# Editing a nanobody against a phage gp6-like head-tail connector protein

Target, a gp6-like head-tail connector protein from a bacterial source, or possibly one domain of it: MAITLDEMKKYLRVDFTDDDALIEKLMSEAKNRCLDILRIEADKKATLDTSSISNFDMALMYCVAYTYEHREDCDYKSLNLTLRALLYADREARF

Starting nanobody (VHH): EVQLVESGGGQVETGGSLRLSCQASGSTSSIHIMAWFRQRPGKEREFVATILRFGDRTTYGSSVKGRFTISRDNAKSTVYLQMNSLKPEDTAVYYCYAILRRGGSWGQGTQVTVSS

Predicted complex (target, then binder):
């Protein structure tokens, strides 16, 4: 089931509407970041069914929380490492 | 900084049950997600389950879905893994993992052995 704005706001502990457009933008950007980490080709991103990817929704929610809370000091290297850990959790790790 | 201590491992027969606990201490307000991983003999560390610190989402690895249940007690800063219908293939060291605002922290692991 896709993550709704209301569900994301509950996770972020945001109970006002001023940031609704920002949060929706961050959700879209988080989806693209997660799909890029999974190496999904650009032409397949809009139609991909993510229900078979364990932790996809958790990774998306974490990414939004991170970027919402750290906009001016975001450590993208650390963020991407955490997202990779979540998104590849169901697969054998290869290093 | 966050420290994680697992407990509840041990030996159990096939079809049996165990409940693992992972207690977090230190800067626990920084924890966003708690997870269980396991490392079976001769295998890489693999995902078992995740739970949000706040909110209603949980996720399970395909080999444990329907048999294992992750839960939490935020007042005790503790996450649990209820393992039912255990199989010899579930024999592993089980690790607790906390995803923080920045980075993550691993526990030292607890051994689970499922005998035939």
């Amino acid at each position: 089931m896709a993550i709704t704005l209301d569900e994301m706001k509950k996770y972020l502990r945001v109970d006002f509407t001023d940031d609704d457009a920002l949060i929706e933008k961050l959700m879209s950007e988080a989806k693209n970041r997660c799909l890029d980490i999974l190496r999904i080709e650009a032409d397949k991103k809009a139609t991909l069914d993510t229900s078979s990817i364990s932790n996809f929704d958790m990774a998306l929610m974490y990414c939004v929380a991170y970027t919402y809370e750290h906009r001016e000091d975001c450590d993208y290297k650390s963020l991407n490492l955490t997202l990779r850990a979540l998104l590849y959790a169901d697969r054998e790790a290869r290093f | 900084e966050v420290q994680l201590v697992e407990s509840g491992g041990g030996q159990v027969e096939t079809g049996g049950s165990l409940r693992l606990s992972c207690q977090a201490s230190g800067s626990t307000s920084s924890i966003h997600i708690m997870a269980w991983f396991r490392q079976r003999p001769g295998k890489e560390r693999e995902f078992v389950a995740t739970i949000l610190r706040f909110g209603d989402r949980t996720t399970y690895g395909s080999s444990v879905k329907g048999r294992f249940t992750i839960s939490r007690d935020n007042a005790k800063s503790t996450v649990y893994l209820q393992m039912n219908s255990l199989k010899p293939e579930d024999t592993a060291v089980y690790y607790c993992y906390a995803i923080l605002r920045r980075g993550g922290s691993w526990g030292q692991g607890t051994q689970v052995t499922v005998s035939s």

The target site was mostly helical. It offered nonpolar and aromatic side chains, including Tyr11, Met58, Met61, Tyr62 and Tyr66, small polar ones such as Ser78 and Thr82, and acidic ones such as Glu7, Asp57, Glu69, Asp73 and Asp75.

All structures and binding effects here were computed, and only experiments could confirm them. Numbering runs sequentially along each chain and follows no antibody scheme. Every edit was made in the nanobody, and each variant was compared with the baseline, the best design so far.

## Variant 1

The edits were p.Leu52Lys and p.Thr59Tyr in the binding loop CDR2, with p.Ile99Thr and p.Arg102Glu in CDR3. The starting nanobody could not be placed reliably on the target, so its contacts were unknown. The variant scored below the baseline, and its own placement was too uncertain to show why.

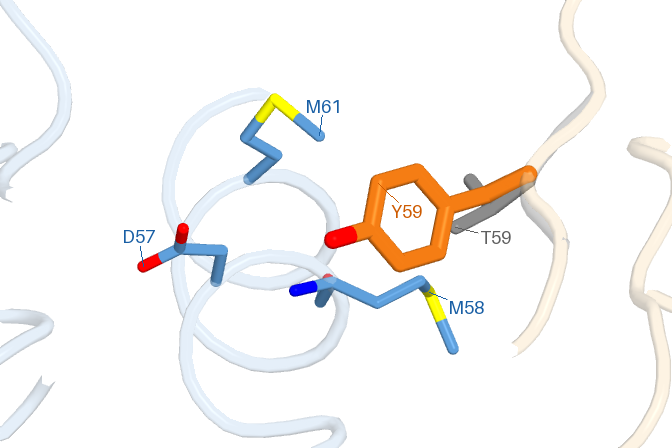
The p.Thr59Tyr edit, with the old side chain in gray, the new one in orange, and target Asp57, Met58 and Met61 in blue. These views use one predicted model apiece and draw its polar contacts as dashes; the text counts only contacts that most of the models share.

## Variant 2

All three loops changed, through p.Ile33Val in CDR1, p.Asp56Asn and p.Arg57Tyr in CDR2, and p.Arg101Tyr in CDR3. The calculation disfavored this set, which removed three charged side chains. No dependable contacts emerged to explain it.

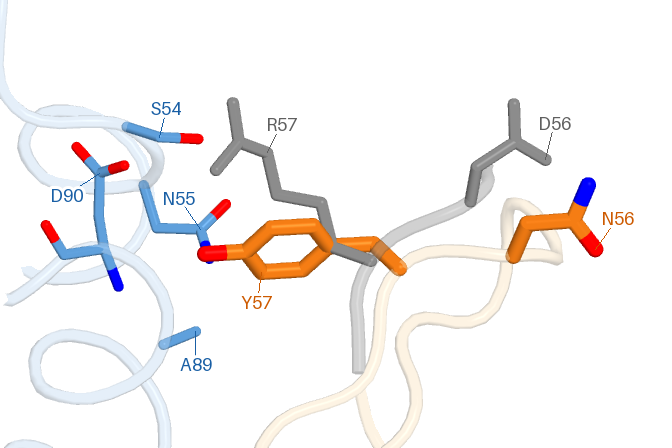
The p.Arg57Tyr and p.Asp56Asn edits with target Ser54, Asn55, Ala89 and Asp90.

## Variant 3

Aromatic rings entered CDR1 and CDR3 with p.Ile33Phe and p.Ile99Phe, alongside the conservative CDR2 edits p.Leu52Ile and p.Phe54Tyr. The variant scored about level with the baseline and was not kept. The added bulk left the binding mode unresolved.

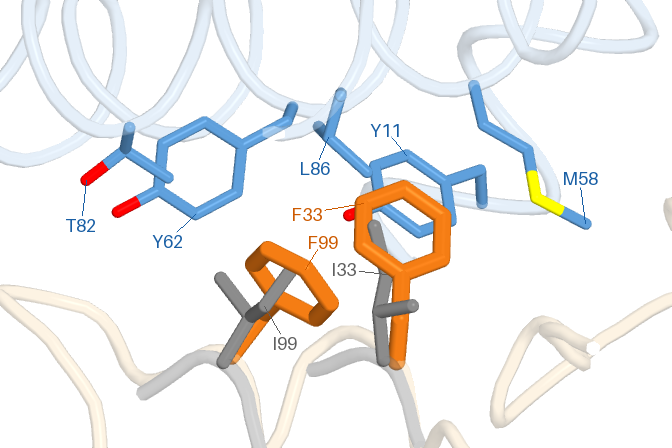
The p.Ile33Phe and p.Ile99Phe edits with target Tyr11, Met58, Tyr62, Thr82 and Leu86.

## Variant 4

In CDR2, p.Phe54Arg exchanged a ring for a positive charge, while p.Tyr97Phe removed a hydroxyl from CDR3. The pair was disfavored, and no trustworthy structure showed what either edit did.

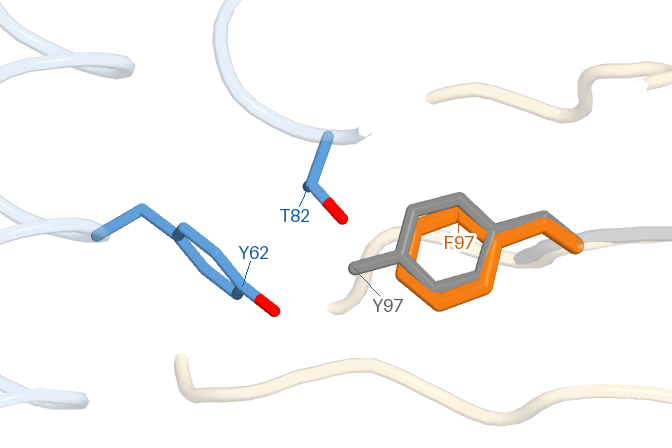
The p.Tyr97Phe edit with target Tyr62 and Thr82.

## Variant 5

Here p.Leu52Asn made CDR2 more polar and p.Ile99Val shortened a CDR3 side chain. The result scored below the baseline, with its contacts still undetermined.

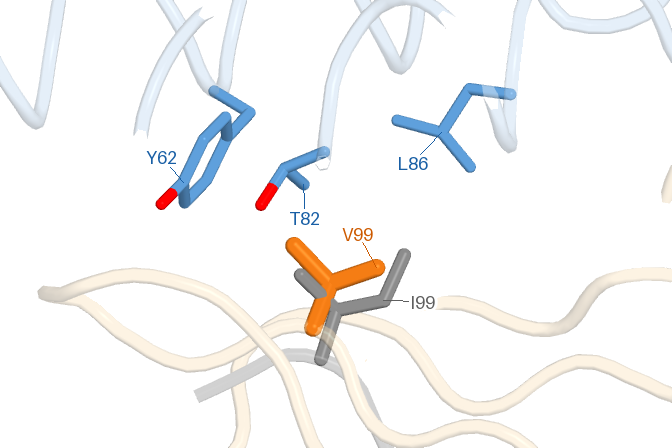
The p.Ile99Val edit with target Tyr62, Thr82 and Leu86.

## Variant 6

A single edit, p.Thr58Arg, put a long, positive side chain into CDR2. The calculation was essentially indifferent, the placement stayed uncertain, and threonine was retained.

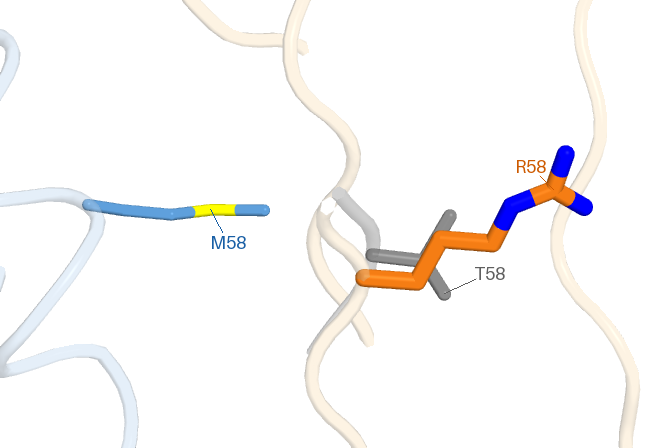
The p.Thr58Arg edit with target Met58.

## Variant 7

Together, p.Asp56Glu and p.Arg57Glu lengthened one CDR2 acid and reversed its neighbor's charge. This variant was disfavored. Extra negative charge may have suited the acidic target poorly, though no reliable structure supported that inference.

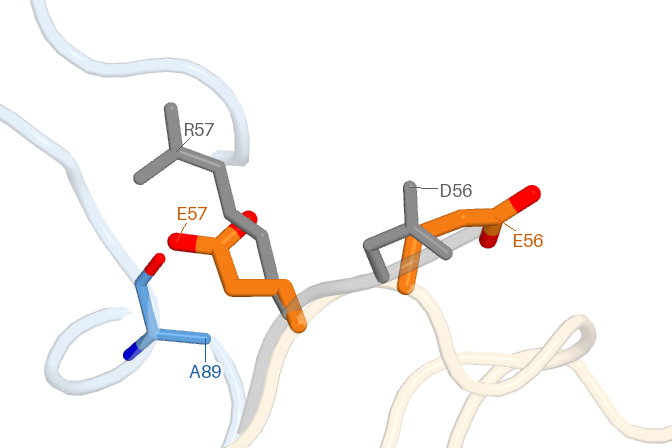
The p.Arg57Glu and p.Asp56Glu edits with target Ala89.

## Variant 8

In CDR1, p.His32Gln replaced a polar ring with a flexible amide. It scored about the same as the baseline, settled no binding mode and was left behind.

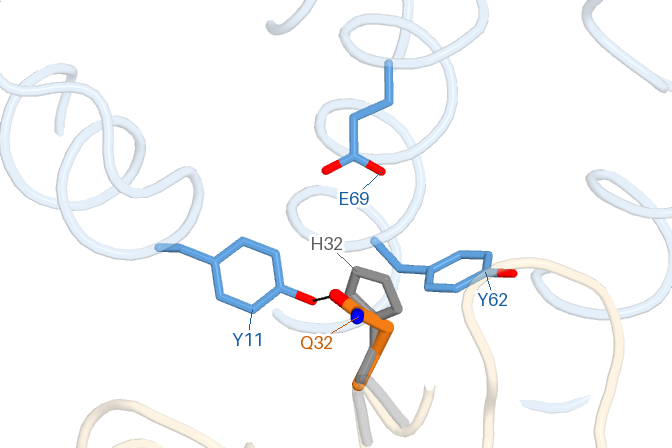
The p.His32Gln edit with target Tyr11, Tyr62 and Glu69.

## Variant 9

CDR2 received p.Ile51Val, p.Leu52Pro and p.Arg57Gly, and CDR3 received p.Leu100Ile. The calculation disfavored the combination. Proline restricts a backbone and glycine loosens it, so CDR2 may have changed shape, but the model was too uncertain to tell.

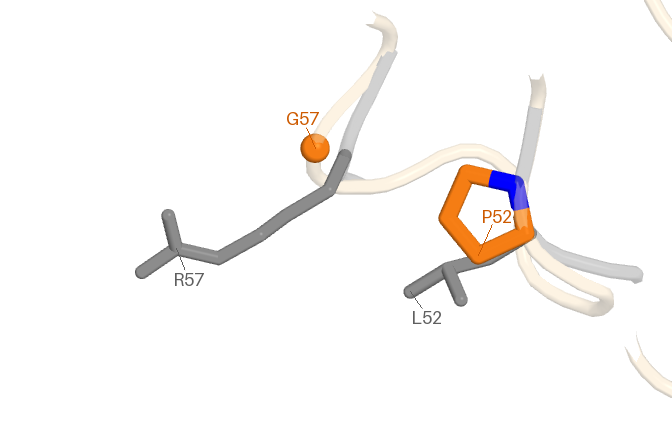
The p.Arg57Gly and p.Leu52Pro edits, with no target residue near enough to draw.

## Variant 10

The edit p.Ile33Tyr swapped a branched CDR1 side chain for a larger phenol ring. It scored below the baseline. Isoleucine was thus preferred in this background, for reasons the unresolved interface could not reveal.

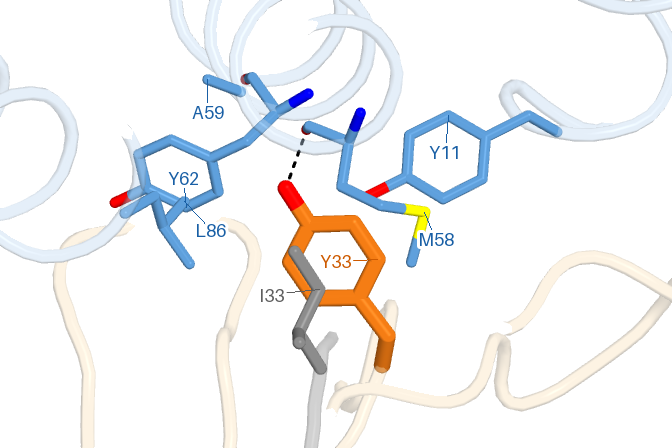
The p.Ile33Tyr edit with target Tyr11, Met58, Ala59, Tyr62 and Leu86.

## Variant 11

This variant paired p.Ile33Leu, which moved a branch point in CDR1, with p.Arg57Asn, which removed a CDR2 charge. It was disfavored and could not be placed with confidence, so the starting sequence remained the baseline.

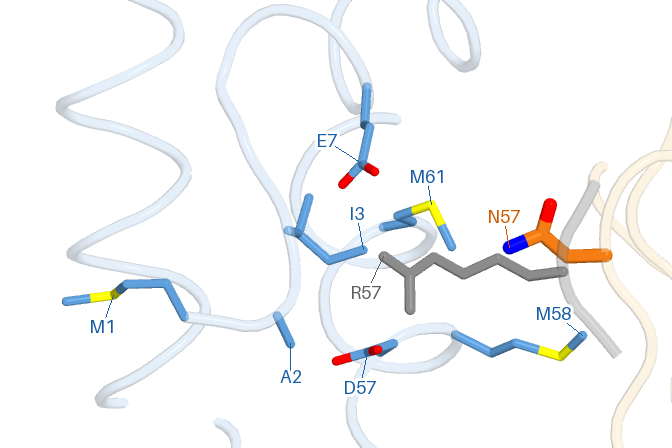
The p.Arg57Asn edit with target residues including Glu7, Asp57, Met58 and Met61.

## Variant 12

The edits were p.His32Leu in CDR1, p.Phe54Arg in CDR2, and p.Ile99Pro and p.Gly104Gln in CDR3, all at positions with no established contacts. The variant scored far above the baseline and replaced it.

A defined interface now appeared. Binder Leu32 lay against target Tyr62, Ala65 and Tyr66, a patch suited to a nonpolar side chain. Binder Arg54 formed a salt bridge with target Glu69, hydrogen-bonded to the backbone of target Tyr11, and rested against that tyrosine and target Arg13, despite the latter's like charge. In CDR3, Pro99 met target Tyr62 and Thr82, and Gln104 met target Leu81.

Nonpolar packing, charge pairing and a stiffer CDR3 may all have helped, but no edit was isolated. Arg54 had also appeared in the disfavored variant 4, so its presence did not guarantee a gain.

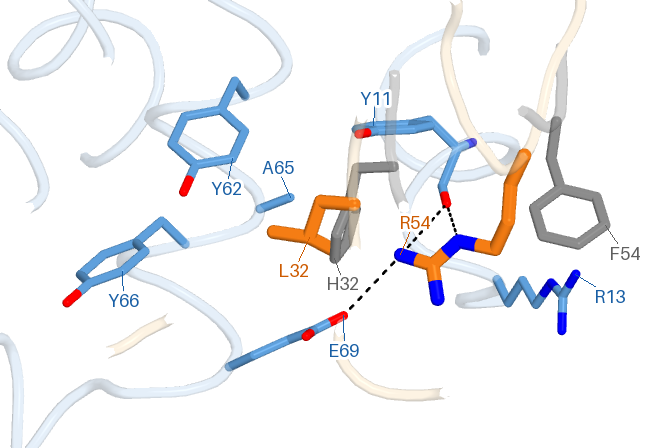
The p.His32Leu and p.Phe54Arg edits with target Tyr11, Arg13, Tyr62, Ala65, Tyr66 and Glu69.

## Variant 13

On its own, p.Tyr97Phe removed the hydroxyl from a CDR3 residue that had only grazed target Thr82 and Ala85. The calculation favored it, and it joined the baseline.

The new ring packed against target Thr82. Binder Gln104 gained a hydrogen bond to that threonine, binder Thr59 reached target Ser54, and binder Ile33 traded contact with target Leu86 for Met58. Losing the hydroxyl may have allowed closer seating. The benefit probably depended on context, since variant 4 had also carried this edit.

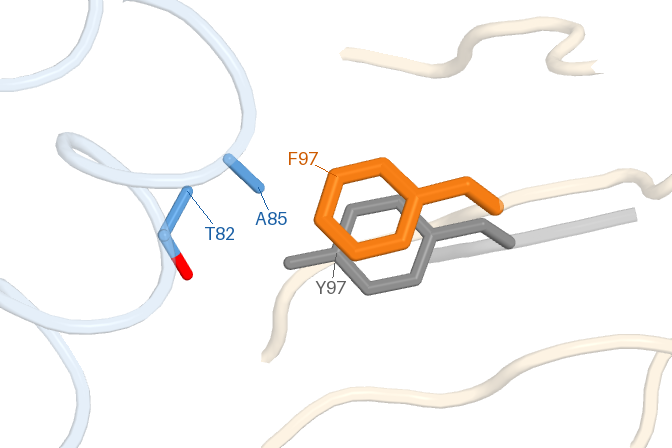
The p.Tyr97Phe edit with target Thr82 and Ala85.

## Variant 14

This variant combined p.Leu32Phe, p.Leu52Phe, p.Pro99Gly and p.Arg101Trp. Binder Leu32 had occupied the patch around target Tyr62, Leu52 had covered target Tyr11, Met58 and Met61, and Pro99 had touched target Tyr62 and Thr82. Binder Arg101 had lain along target Tyr66 and His70 and formed a salt bridge with Asp73.

The variant scored far below the baseline and no longer had a credible binding mode. Crowding by larger rings, a looser CDR3 and the missing salt bridge were all plausible causes that could not be separated.

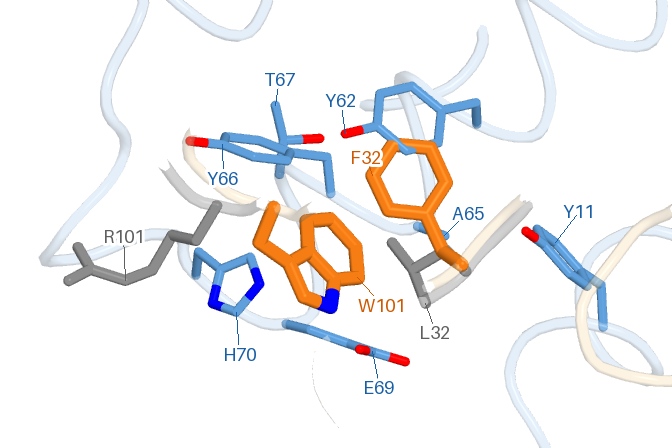
The p.Arg101Trp and p.Leu32Phe edits with target residues including Tyr11, Tyr62, Tyr66 and His70.

## Variant 15

Two positive charges were removed by p.Arg57Val and p.Arg102Asn. Binder Arg57 had formed salt bridges with target Glu7 and Asp57 while lying across Met58 and Met61, and binder Arg102 had paired with target Asp75. The calculation disfavored the change.

The valine scarcely reached the two methionines, while the asparagine hydrogen-bonded to target Asp75. Binder Ile33 regained target Leu86, but Gln104 lost its hydrogen bond to target Thr82. Losing reach and charge at position 57 was a likely cost, although that edit was not tested alone.

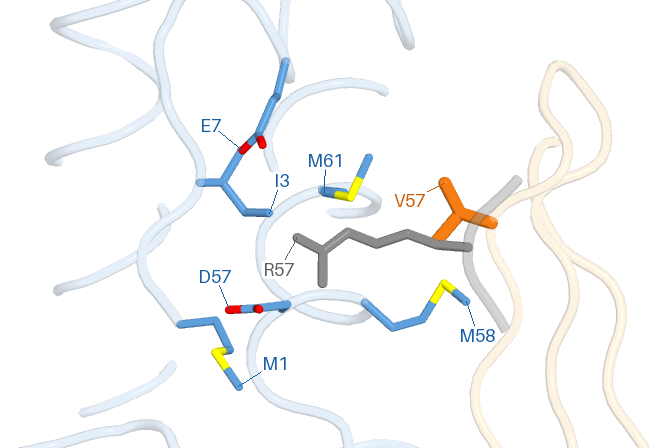
The p.Arg57Val edit with target residues including Glu7, Asp57, Met58 and Met61.

## Variant 16

CDR1 took p.Leu32Lys, and CDR2 took p.Thr50Asn, p.Leu52Met and p.Thr59Gln. The two leucines had covered the target's tyrosine- and methionine-rich surface. Binder Thr50 had touched target Met58, and Thr59 had touched target Ser54 and Asn55.

The variant was strongly disfavored, and its position on the target became uncertain. Burying a lysine in a nonpolar patch is usually costly and may have contributed, but the CDR2 edits could also have been responsible.

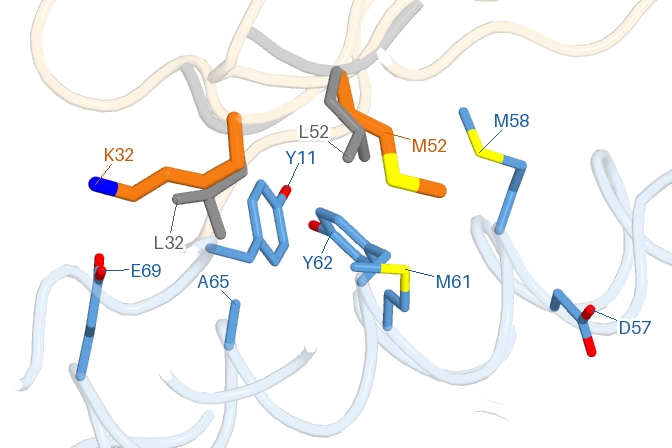
The p.Leu32Lys and p.Leu52Met edits with target residues including Tyr11, Met58, Met61 and Tyr62.

## Variant 17

The edit p.Leu100Thr put a smaller, polar residue where the CDR3 leucine had brushed target Tyr62 and Tyr66. It scored below the baseline and was not kept.

The threonine made only glancing contact with those tyrosines and target Ser78. Binder Arg101 gained packing against target Asp73, while Arg102 lost its packing against target Asp75. Binder Gln104 moved its hydrogen bond from target Thr82 to the backbone of Leu81. These mixed changes did not clearly explain the result.

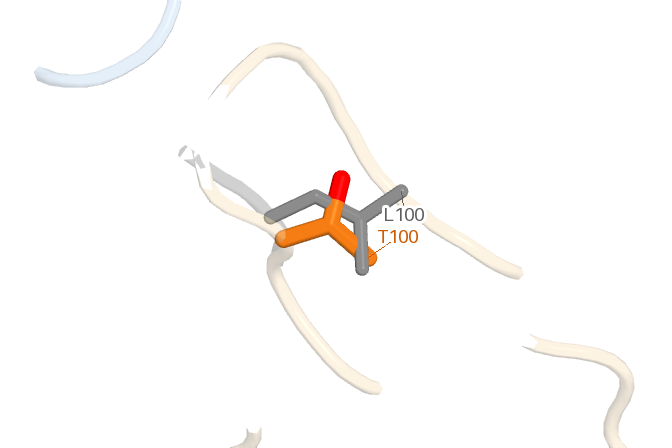
The p.Leu100Thr edit, with no target residue close enough to draw.

## Variant 18

Three reversions, p.Arg54Phe, p.Phe97Tyr and p.Pro99Ile, accompanied p.Leu100Arg. Binder Arg54 had engaged target Tyr11, Arg13 and Glu69. Binder Phe97 and Pro99 had shared target Thr82, with the proline also meeting Tyr62, while binder Leu100 had made only marginal contact.

This set scored far below the baseline, and a dependable placement was lost. Removing the salt bridge and the proline's constraint together offered a plausible explanation, though the other two edits could not be excluded.

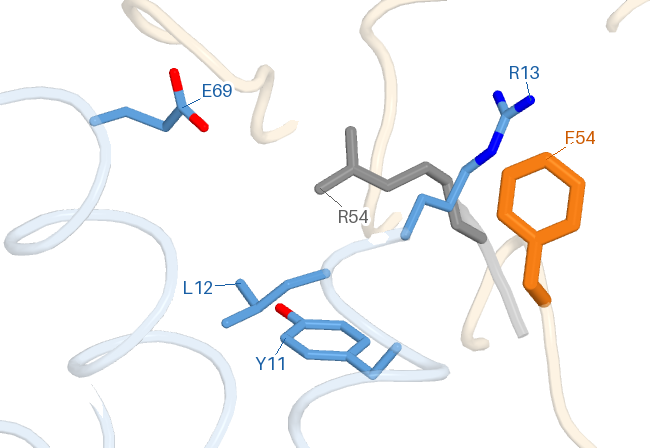
The p.Arg54Phe edit with target Tyr11, Leu12, Arg13 and Glu69.

## Variant 19

In CDR3, p.Leu100Thr was combined with p.Arg102Asn. The leucine had skimmed target Tyr62 and Tyr66, and the arginine had formed a salt bridge with target Asp75. The calculation favored the pair, which became the baseline.

Both new residues touched lightly, Thr100 at target Tyr62, Tyr66 and Ser78, and Asn102 at target Asp75 and Ser78. Their neighbors gained more. The backbone of binder Arg101 hydrogen-bonded to target Ser78, and binder Gln104 bonded to that serine's side chain and backbone.

Since p.Leu100Thr alone had been disfavored, p.Arg102Asn helped in its presence, perhaps by letting the loop settle against the serine. Variant 15, which had Asn102 with different partners, had gained none of these bonds.

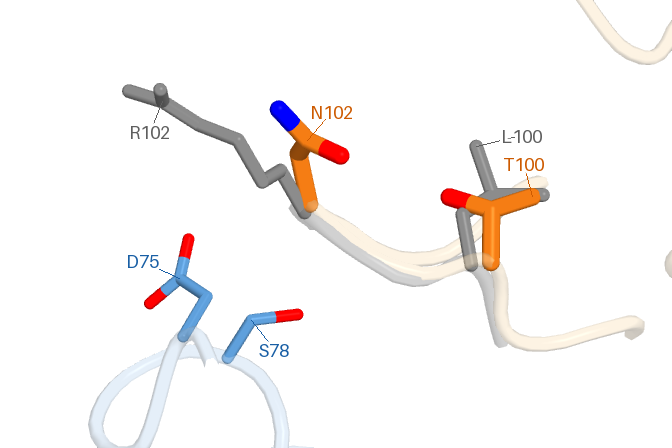
The p.Arg102Asn and p.Leu100Thr edits with target Asp75 and Ser78.

## The resulting design and what the target wants

Variant 19 was the best design overall: EVQLVESGGGQVETGGSLRLSCQASGSTSSILIMAWFRQRPGKEREFVATILRRGDRTTYGSSVKGRFTISRDNAKSTVYLQMNSLKPEDTAVYYCFAPTRNGQSWGQGTQVTVSS

It carried p.His32Leu, p.Phe54Arg, p.Tyr97Phe, p.Ile99Pro, p.Leu100Thr, p.Arg102Asn and p.Gly104Gln. It scored far above the start, although its interface was predicted with only moderate confidence.

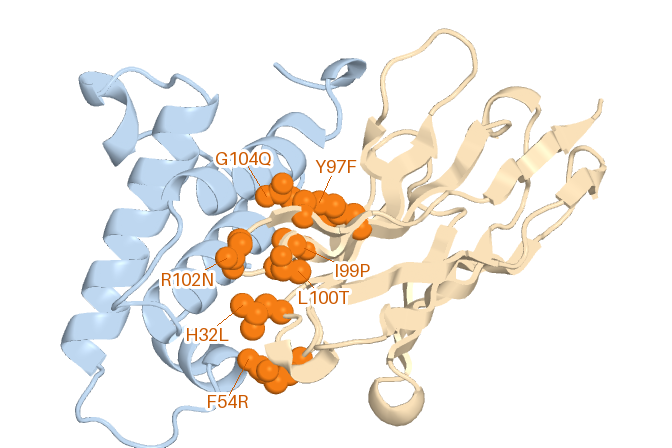
The whole final complex, with the target in pale blue, the binder in pale orange, and side chains that differ from the start as orange spheres.

The predictions favored a nonpolar center of moderately sized side chains. Binder Leu32, Ile33, Leu52 and Pro99 together covered target Tyr11, Met58, Met61, Tyr62, Ala65 and Tyr66, while binder Phe97 met target Thr82. The framework's Phe37 and Phe47, never edited, rested on target Ala85 and Ala89, respectively.

Around that center, the favored design used long, positive side chains to reach acids: binder Arg54 to target Glu69, Arg57 to target Glu7 and Asp57, and Arg101 to target Asp73. The salt bridge to target Asp75 was dispensable when binder Thr100 and Asn102 came together, with Gln104 and the CDR3 backbone hydrogen-bonding to target Ser78.

The predictions argued against combinations that put bulky rings at binder positions 32 and 52, placed lysine at either, replaced Pro99, or removed the arginines at 54, 57 or 101. These warnings came from grouped edits, and because an edit's effect could depend on its companions, each is best checked again in the current baseline.